# Mutations in an antibody Fv designed against arsenate reductase

The target is arsenate reductase from Rhodobacterales: MAVNALTLWHNPRCSKSREMLALLEAEGHAPKLRLYLKEPPERAELSDLIALLGLTPRSFIRKSDPAFKAAGLAPDLTDEAALDAMLAEPRLIQRPVVVWNNTARIGRPPAPLAELFD

The starting Fv, numbered sequentially along each chain: VH: EVQLQQSGAEVVRSGASVKLSCTASGFTLNRLPVHWVKQRPEKGLEWIGWILMSGVGRYVPKFQGKATMTADTSSNTAYLQLSSLTSEDTAVYYCNAYRYRKKYAIDYWGQGTLVTVSA VL: DIVMTQSQKFMSTSVGDRVSITCKASQNVKSFVAWYQQKPGQSPKLMIYSASRRYTGVPDRFTGSGSGTDFTLTISNMQSEDLADYFCQQMWSDYSTFGAGTKLELK

Backbone model:
Amino acid sequence: MAVNALTLWHNPRCSKSREMLALLEAEGHAPKLRLYLKEPPERAELSDLIALLGLTPRSFIRKSDPAFKAAGLAPDLTDEAALDAMLAEPRLIQRPVVVWNNTARIGRPPAPLAELFD
Amino acid sequence: EVQLQQSGAEVVRSGASVKLSCTASGFTLNRLPVHWVKQRPEKGLEWIGWILMSGVGRYVPKFQGKATMTADTSSNTAYLQLSSLTSEDTAVYYCNAYRYRKKYAIDYWGQGTLVTVSA
Amino acid sequence: DIVMTQSQKFMSTSVGDRVSITCKASQNVKSFVAWYQQKPGQSPKLMIYSASRRYTGVPDRFTGSGSGTDFTLTISNMQSEDLADYFCQQMWSDYSTFGAGTKLELK
Repeated sequence: MAVNALTLWHNPRCSKSREMLALLEAEGHAPKLRLYLKEPPERAELSDLIALLGLTPRSFIRKSDPAFKAAGLAPDLTDEAALDAMLAEPRLIQRPVVVWNNTARIGRPPAPLAELFD
Repeated sequence: EVQLQQSGAEVVRSGASVKLSCTASGFTLNRLPVHWVKQRPEKGLEWIGWILMSGVGRYVPKFQGKATMTADTSSNTAYLQLSSLTSEDTAVYYCNAYRYRKKYAIDYWGQGTLVTVSA
Repeated sequence: DIVMTQSQKFMSTSVGDRVSITCKASQNVKSFVAWYQQKPGQSPKLMIYSASRRYTGVPDRFTGSGSGTDFTLTISNMQSEDLADYFCQQMWSDYSTFGAGTKLELK
């Protein structure tokens, strides 16, 4: 995957993720779907995504998901603990994420994507 | 010429339903979400939600159950249905379609449809 | 919900004046703000999008500024045809919201 491409980190069971896909398709895009629950990311891939977003693992992880509490995680967890948790439980990975030409945006809310395609 | 043409004014009884239409000419709705906006005097503008021709859409929670948005690609038309009407539903309803980019923008508004709910 | 506050409901002005209409968001909305003009019996007309970008056909005397939470629509050299209601709208969040409006009136 050395080429510049539009990739959507996608959970088909998530309404926000489906909305983002539909909006991208309506604008005439055909994103490559990264089905991160079916094929969990390696550490480097996830770290690179979070860095591309300009975020930290602890600001990126889904703290409101039931899996967060089920994993025994505290809201003040370290970045390393957050990254480890998402690698162990991919449900904790924030979605959707749109990646284009070395930039990325969380597709919640969808408005930030307007600048991605200019 | 590009426009959004909305259906005519409605006078309807409390408790009934009404279905409003918004038809695009000069472009197709398959490339833009259609937004619905309610305007009452003294209450200003309220955003209801958006819909795509695929049927995917999003509602403000207070309008879930009150409003149902649908679309028909073959007639290039979006619809807003309002159910269980009360006096609070008396308003002008607009459809709006837009795309904002760094180098250009499009922004189309329908002329509005007045709905008057009678007792 | 993100509340968009236009603190002045009415503004008295004269032709030729410089007028500034403000809009404050309850949360950071970046630059995802639009400004609309509305005259009686008409639909809203887009004036400014993305906080500062002038829509096609809008005169140069209309200028948008701000980012984050504080936004301003400025009309330099106000003209009689500019008498209208002006609304801000945030389009950052999942649920877009409008300000209550500011009506420009002649002194």

All structures and binding effects described here are computed, and however plausible, none has been measured.

## Heavy-chain R58S + light-chain W92Q

Heavy-chain Arg58 in CDR-H2 forms a salt bridge with target Glu19 but lies against the like-charged Lys16, while light-chain Trp92 in CDR-L3 rests on target Pro109 and Pro112. Replacing them with serine and glutamine is predicted to boost binding greatly, and the variant becomes the parent.

Both new residues only graze the target, and heavy-chain Lys102 loses a backbone hydrogen bond to target Asp118. However, heavy-chain Pro33 now meets target Leu23, and heavy-chain His35 and Trp47 reach target Pro110. Less repulsion and bulk may let the Fv settle closer, though neither mutation can be credited alone.

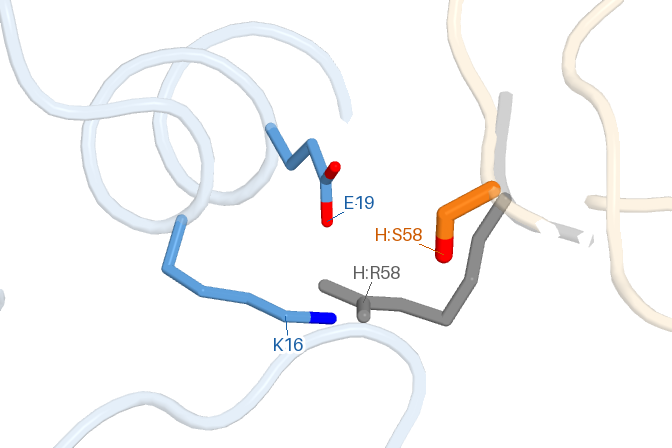
Heavy-chain R58S beside target Lys16 and Glu19, with the old side chain gray, the new one orange and target residues blue. Each close-up shows one of several predicted models, with close polar atoms joined by dashes; the description keeps to bonds found in a majority of the models.

## Light-chain F32D

Light-chain Phe32 in CDR-L1, now only brushing target Pro112 and Glu115, becomes aspartate. The variant is superior by the score and is carried forward.

The aspartate has no stable target contact, but heavy-chain Arg101 gains a hydrogen bond to the target's Pro112 backbone, and heavy-chain Tyr104 meets target Asp118. Removing the ring may give CDR-H3 room to seat.

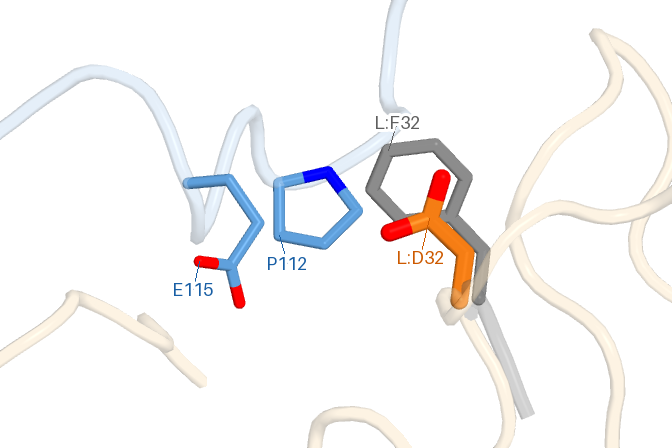
Light-chain F32D with target Pro112 and Glu115.

## Heavy-chain K103R

Arginine replaces heavy-chain Lys103, a CDR-H3 residue lying against target Asp118. Predicted binding is essentially unchanged, so the parent stays.

The arginine keeps the positive charge but only skims the aspartate, so its larger head group appears to add nothing.

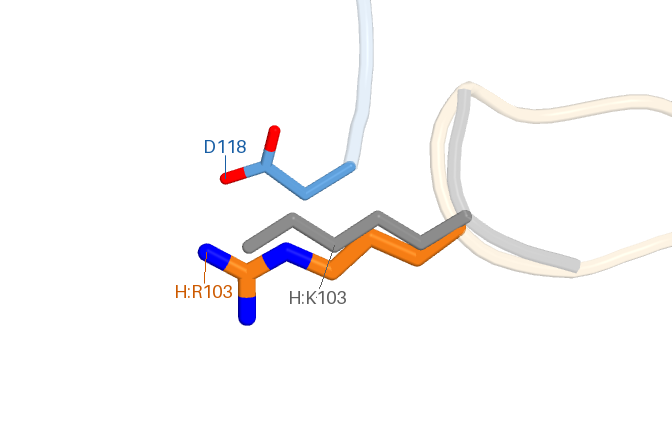
Heavy-chain K103R with target Asp118.

## Heavy-chain W50R+V56L

In CDR-H2, heavy-chain Trp50 spans target Glu19, Leu23, Pro109 and Pro110, and heavy-chain Val56 touches target Glu19 and Ala22. With arginine and leucine in their places, the variant is expected to be a far weaker binder and is dropped.

No reliable pose emerges. Arginine probably cannot replace a broad ring on this largely nonpolar patch, although the larger leucine may also contribute.

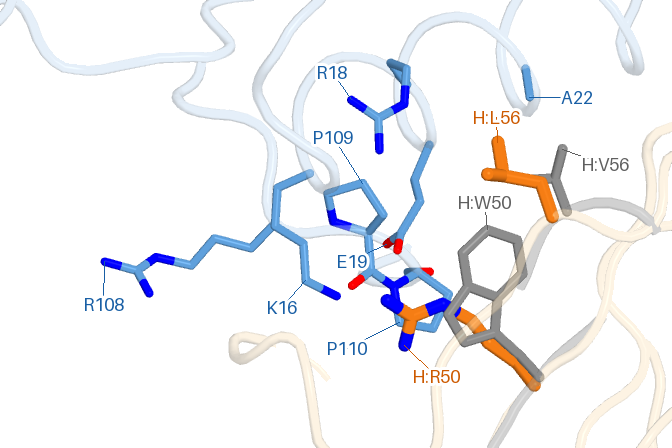
Heavy-chain W50R+V56L laid onto the parent's pose, near target Glu19, Ala22, Pro109 and Pro110.

## Heavy-chain H35A+R99K

Heavy-chain His35 in CDR-H1, which contacts target Pro110, becomes alanine, and heavy-chain Arg99 in CDR-H3, salt-bridged to target Glu27, becomes lysine. The pair is predicted to diminish binding and is not kept.

The alanine loses touch with the target and the lysine forms no salt bridge. Heavy-chain Tyr98 and Tyr100 gain contacts, while their neighbours Arg101, Lys103 and Tyr104 lose some. Either shortened side chain could be responsible.

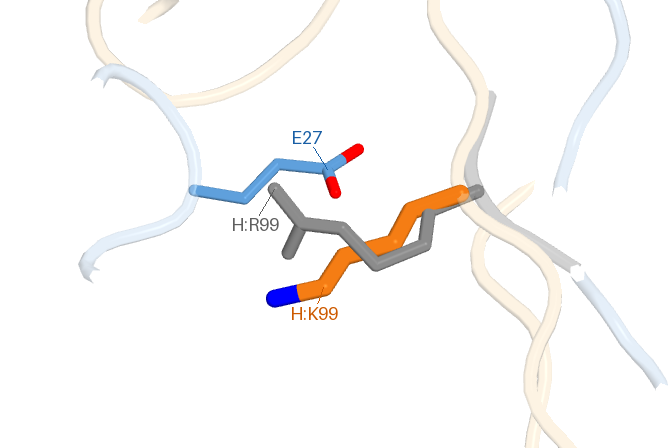
Heavy-chain R99K with target Glu27.

## Heavy-chain R101S

Heavy-chain Arg101 in CDR-H3 pairs with target Glu27, hydrogen-bonds to the Pro112 backbone and lies against Phe117 and Asp118. Serine here is far inferior by the score, and the parent stands.

The serine contacts only target Ala114. Despite some new packing nearby, heavy-chain Lys102 loses its backbone hydrogen bonds to target Ala114 and Phe117. The long, charged arginine thus seems to anchor the adjoining loop as well.

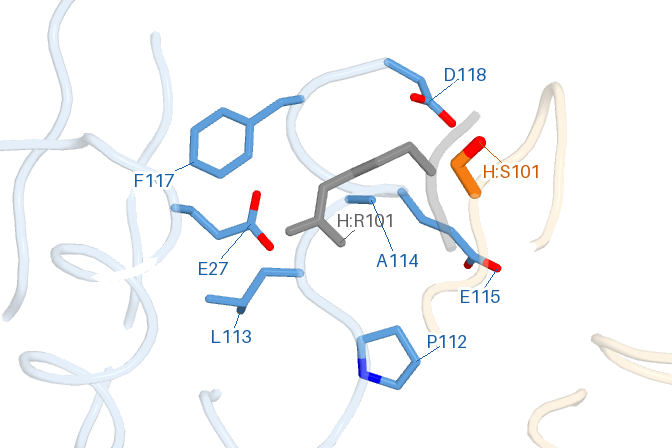
Heavy-chain R101S with target Glu27, Pro112, Ala114, Phe117 and Asp118.

## Heavy-chain Y98I + light-chain S50R

Heavy-chain Tyr98 in CDR-H3 grazes target Pro110 and Pro112, and light-chain Ser50 in CDR-L2 grazes target Ala114. Mutating them to isoleucine and arginine gives an expected weaker binder, which is set aside.

The arginine reaches target Ala114 and Glu115, but the isoleucine makes no lasting contact. Heavy-chain Trp50 loses target Pro110, and heavy-chain Arg101 loses its hydrogen bond. These losses may outweigh the added packing.

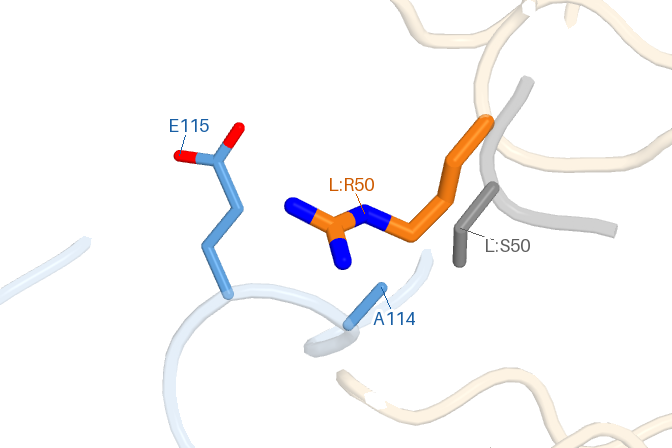
Light-chain S50R with target Ala114 and Glu115.

## Heavy-chain R31L+L52I

Leucine replaces heavy-chain Arg31 in CDR-H1, at the fringe of target Ala26, Glu27 and Gly28. Isoleucine replaces heavy-chain Leu52 in CDR-H2, which covers target Ala22, Leu23 and Ala26. By the score, the variant is inferior to the parent, which is retained.

The isoleucine holds only target Ala22, and heavy-chain Lys103 and Tyr104 leave target Asp118. Branching nearer the backbone may fit the target helix less well, though the two mutations are not separated.

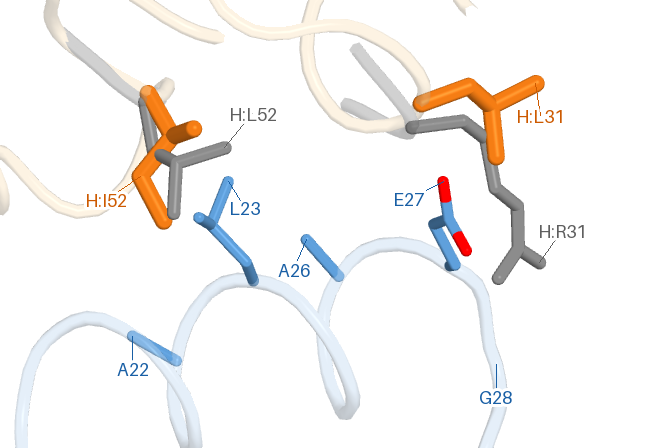
Heavy-chain R31L+L52I with target Ala22, Leu23, Ala26, Glu27 and Gly28.

## Heavy-chain S58Y+R101Y

Tyrosine replaces both heavy-chain Ser58, in marginal contact with target Lys16 and Glu19, and heavy-chain Arg101, which links target Glu27 to the target's C-terminal loop. The change is predicted to diminish binding sharply and is discarded.

The Fv cannot be placed with confidence. As with serine, losing the arginine's salt bridge is a likely cause, and renewed bulk at heavy-chain position 58 may add to it.

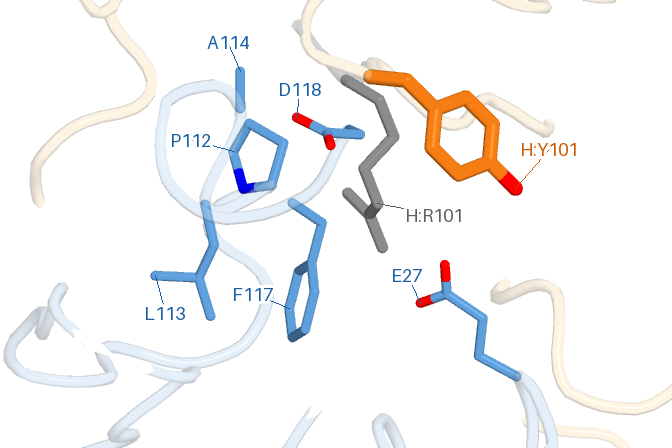
Heavy-chain R101Y laid onto the parent's pose, near target Glu27, Pro112, Phe117 and Asp118.

## Heavy-chain R31I + light-chain R53H

Heavy-chain Arg31, lightly touching target Ala26 to Gly28, becomes isoleucine. Light-chain Arg53 in CDR-L2, without a stable target contact, becomes histidine. A much weaker binder is expected, and the parent is unchanged.

Neither new residue engages the target, and heavy-chain Trp50, Leu52 and Arg101 each lose a contact. The arginines' sparse contacts do not explain so large an effect, though removing two positive charges may reduce attraction to this acidic site.

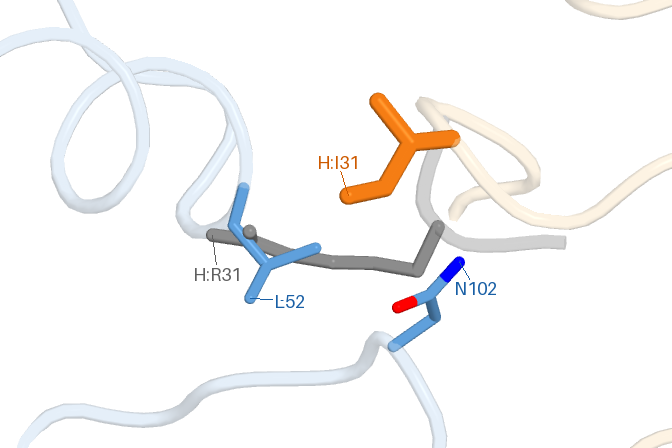
Heavy-chain R31I, with the parent laid onto the variant's pose and target Leu52 and Asn102 drawn.

## Heavy-chain Y100F + light-chain V33L

Heavy-chain Tyr100 in CDR-H3, resting on target Pro112, becomes phenylalanine, while light-chain Val33 in CDR-L1, which has no persistent target contact, becomes leucine. Together they are predicted to boost binding, and this variant is the new parent.

The ring stays on target Pro112, the leucine remains out of contact, and heavy-chain Trp50 loses target Pro109. The hydroxyl appears dispensable, but these contacts do not explain the gain.

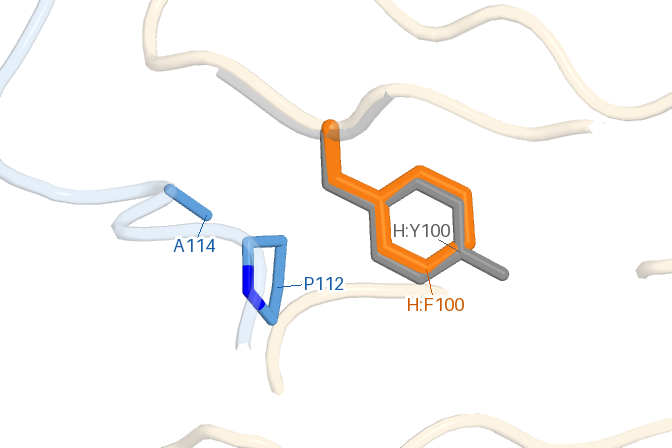
Heavy-chain Y100F with target Pro112 and Ala114.

## Heavy-chain K103R

Heavy-chain Lys103 still lies against target Asp118 and is again changed to arginine. The variant is about level with the parent by the score and is not adopted.

This time the arginine keeps the contact, suggesting that either long, positive side chain serves.

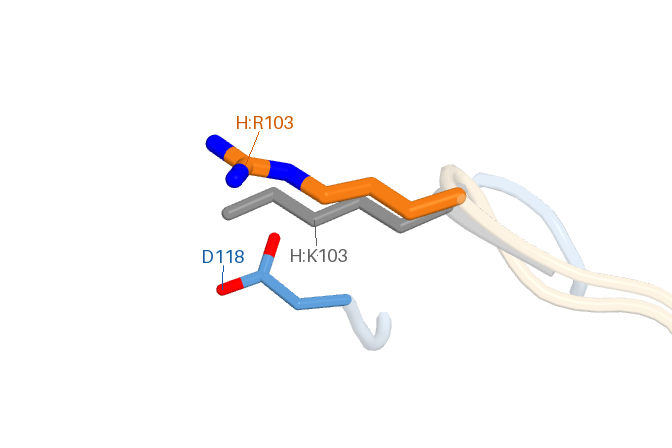
Heavy-chain K103R beside target Asp118.

## Heavy-chain W50K

Heavy-chain Trp50, now covering target Glu19, Leu23 and Pro110, is mutated alone to lysine. This is predicted to diminish binding greatly, so tryptophan stays.

No dependable pose is found. As with arginine earlier, a flexible, charged side chain probably cannot supply the flat surface that the target's leucine and proline favor.

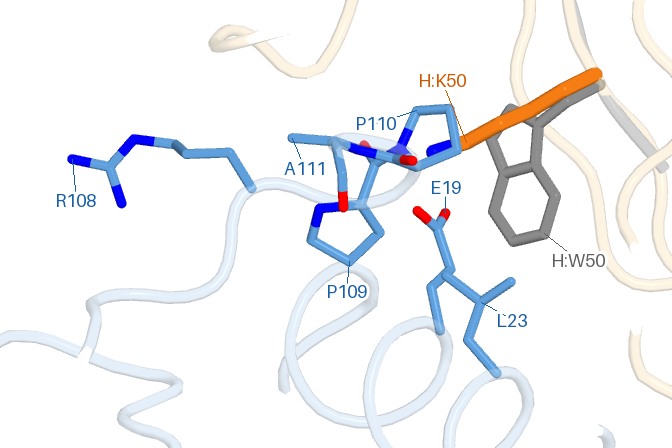
Heavy-chain W50K laid onto the parent's pose, near target Glu19, Leu23 and Pro110.

## Heavy-chain L52V+R99P

Valine replaces heavy-chain Leu52, which sits on target Ala22, Leu23 and Ala26, and proline replaces heavy-chain Arg99, a salt-bridge partner of target Glu27. The result is far inferior by the score and is not kept.

Its pose is too uncertain to assign contacts. Valine has less reach, while proline removes the charge and may distort CDR-H3, so either could account for the decline.

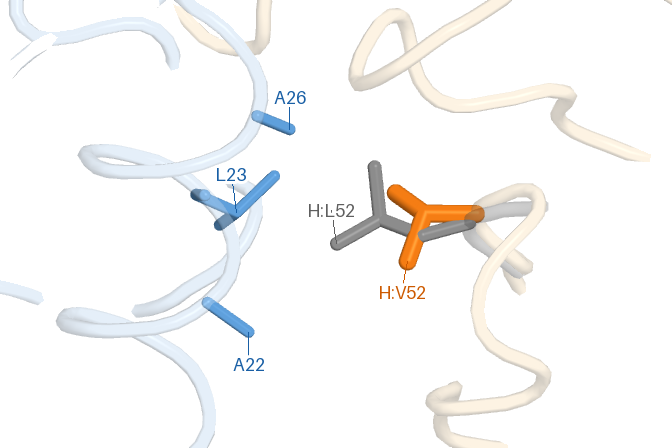
Heavy-chain L52V laid onto the parent's pose, near target Ala22, Leu23 and Ala26.

## Heavy-chain R58S+Y100F + light-chain F32D+V33L+W92Q

The best design carries these five mutations and is expected to be a far stronger binder than the starting Fv, with a confidently modelled interface.

Its sequence: VH: EVQLQQSGAEVVRSGASVKLSCTASGFTLNRLPVHWVKQRPEKGLEWIGWILMSGVGSYVPKFQGKATMTADTSSNTAYLQLSSLTSEDTAVYYCNAYRFRKKYAIDYWGQGTLVTVSA VL: DIVMTQSQKFMSTSVGDRVSITCKASQNVKSDLAWYQQKPGQSPKLMIYSASRRYTGVPDRFTGSGSGTDFTLTISNMQSEDLADYFCQQMQSDYSTFGAGTKLELK

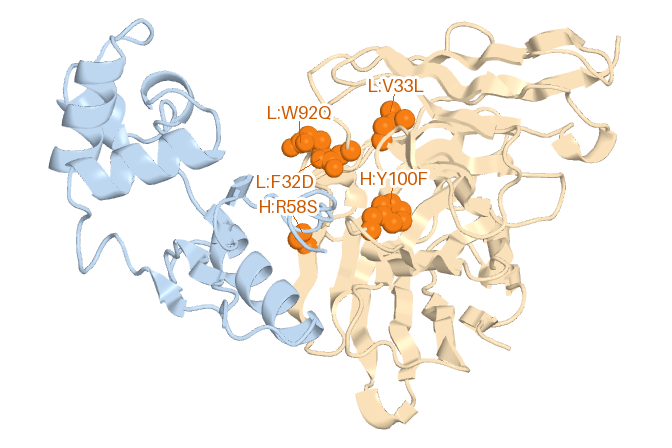
The final complex, with the target pale blue, the binder pale orange and side chains that differ from the start as orange spheres.

The predictions favor nonpolar cover for target Ala22, Leu23, Ala26, Pro110 and Pro112. Heavy-chain Trp50 supplies the key aromatic ring, and leucine appears to suit heavy-chain position 52. Heavy-chain Pro33, His35, Trp47, Val56 and Phe100 and light-chain Met91 complete this surface.

They also favor long, positive side chains facing the target's acidic residues. Heavy-chain Arg101, the best supported, joins Arg99 in pairing with target Glu27. Heavy-chain Lys102 pairs with target Asp118 and makes backbone hydrogen bonds to target Ala114 and Phe117, while heavy-chain position 103 accepts lysine or arginine. Light-chain Arg53 pairs with target Glu115, and heavy-chain Arg31 hydrogen-bonds to the target's Glu27 backbone. The target's positive Lys16 is met by light-chain Asp94.

Smaller polar residues are favored at light-chain position 32 and, tested together, at heavy-chain 58 and light-chain 92. The predictions argue most directly against a positive residue in place of heavy-chain Trp50 and against losing heavy-chain Arg101. Paired mutations also caution against β-branched residues at heavy-chain position 52 and against replacing heavy-chain Arg31 or Arg99.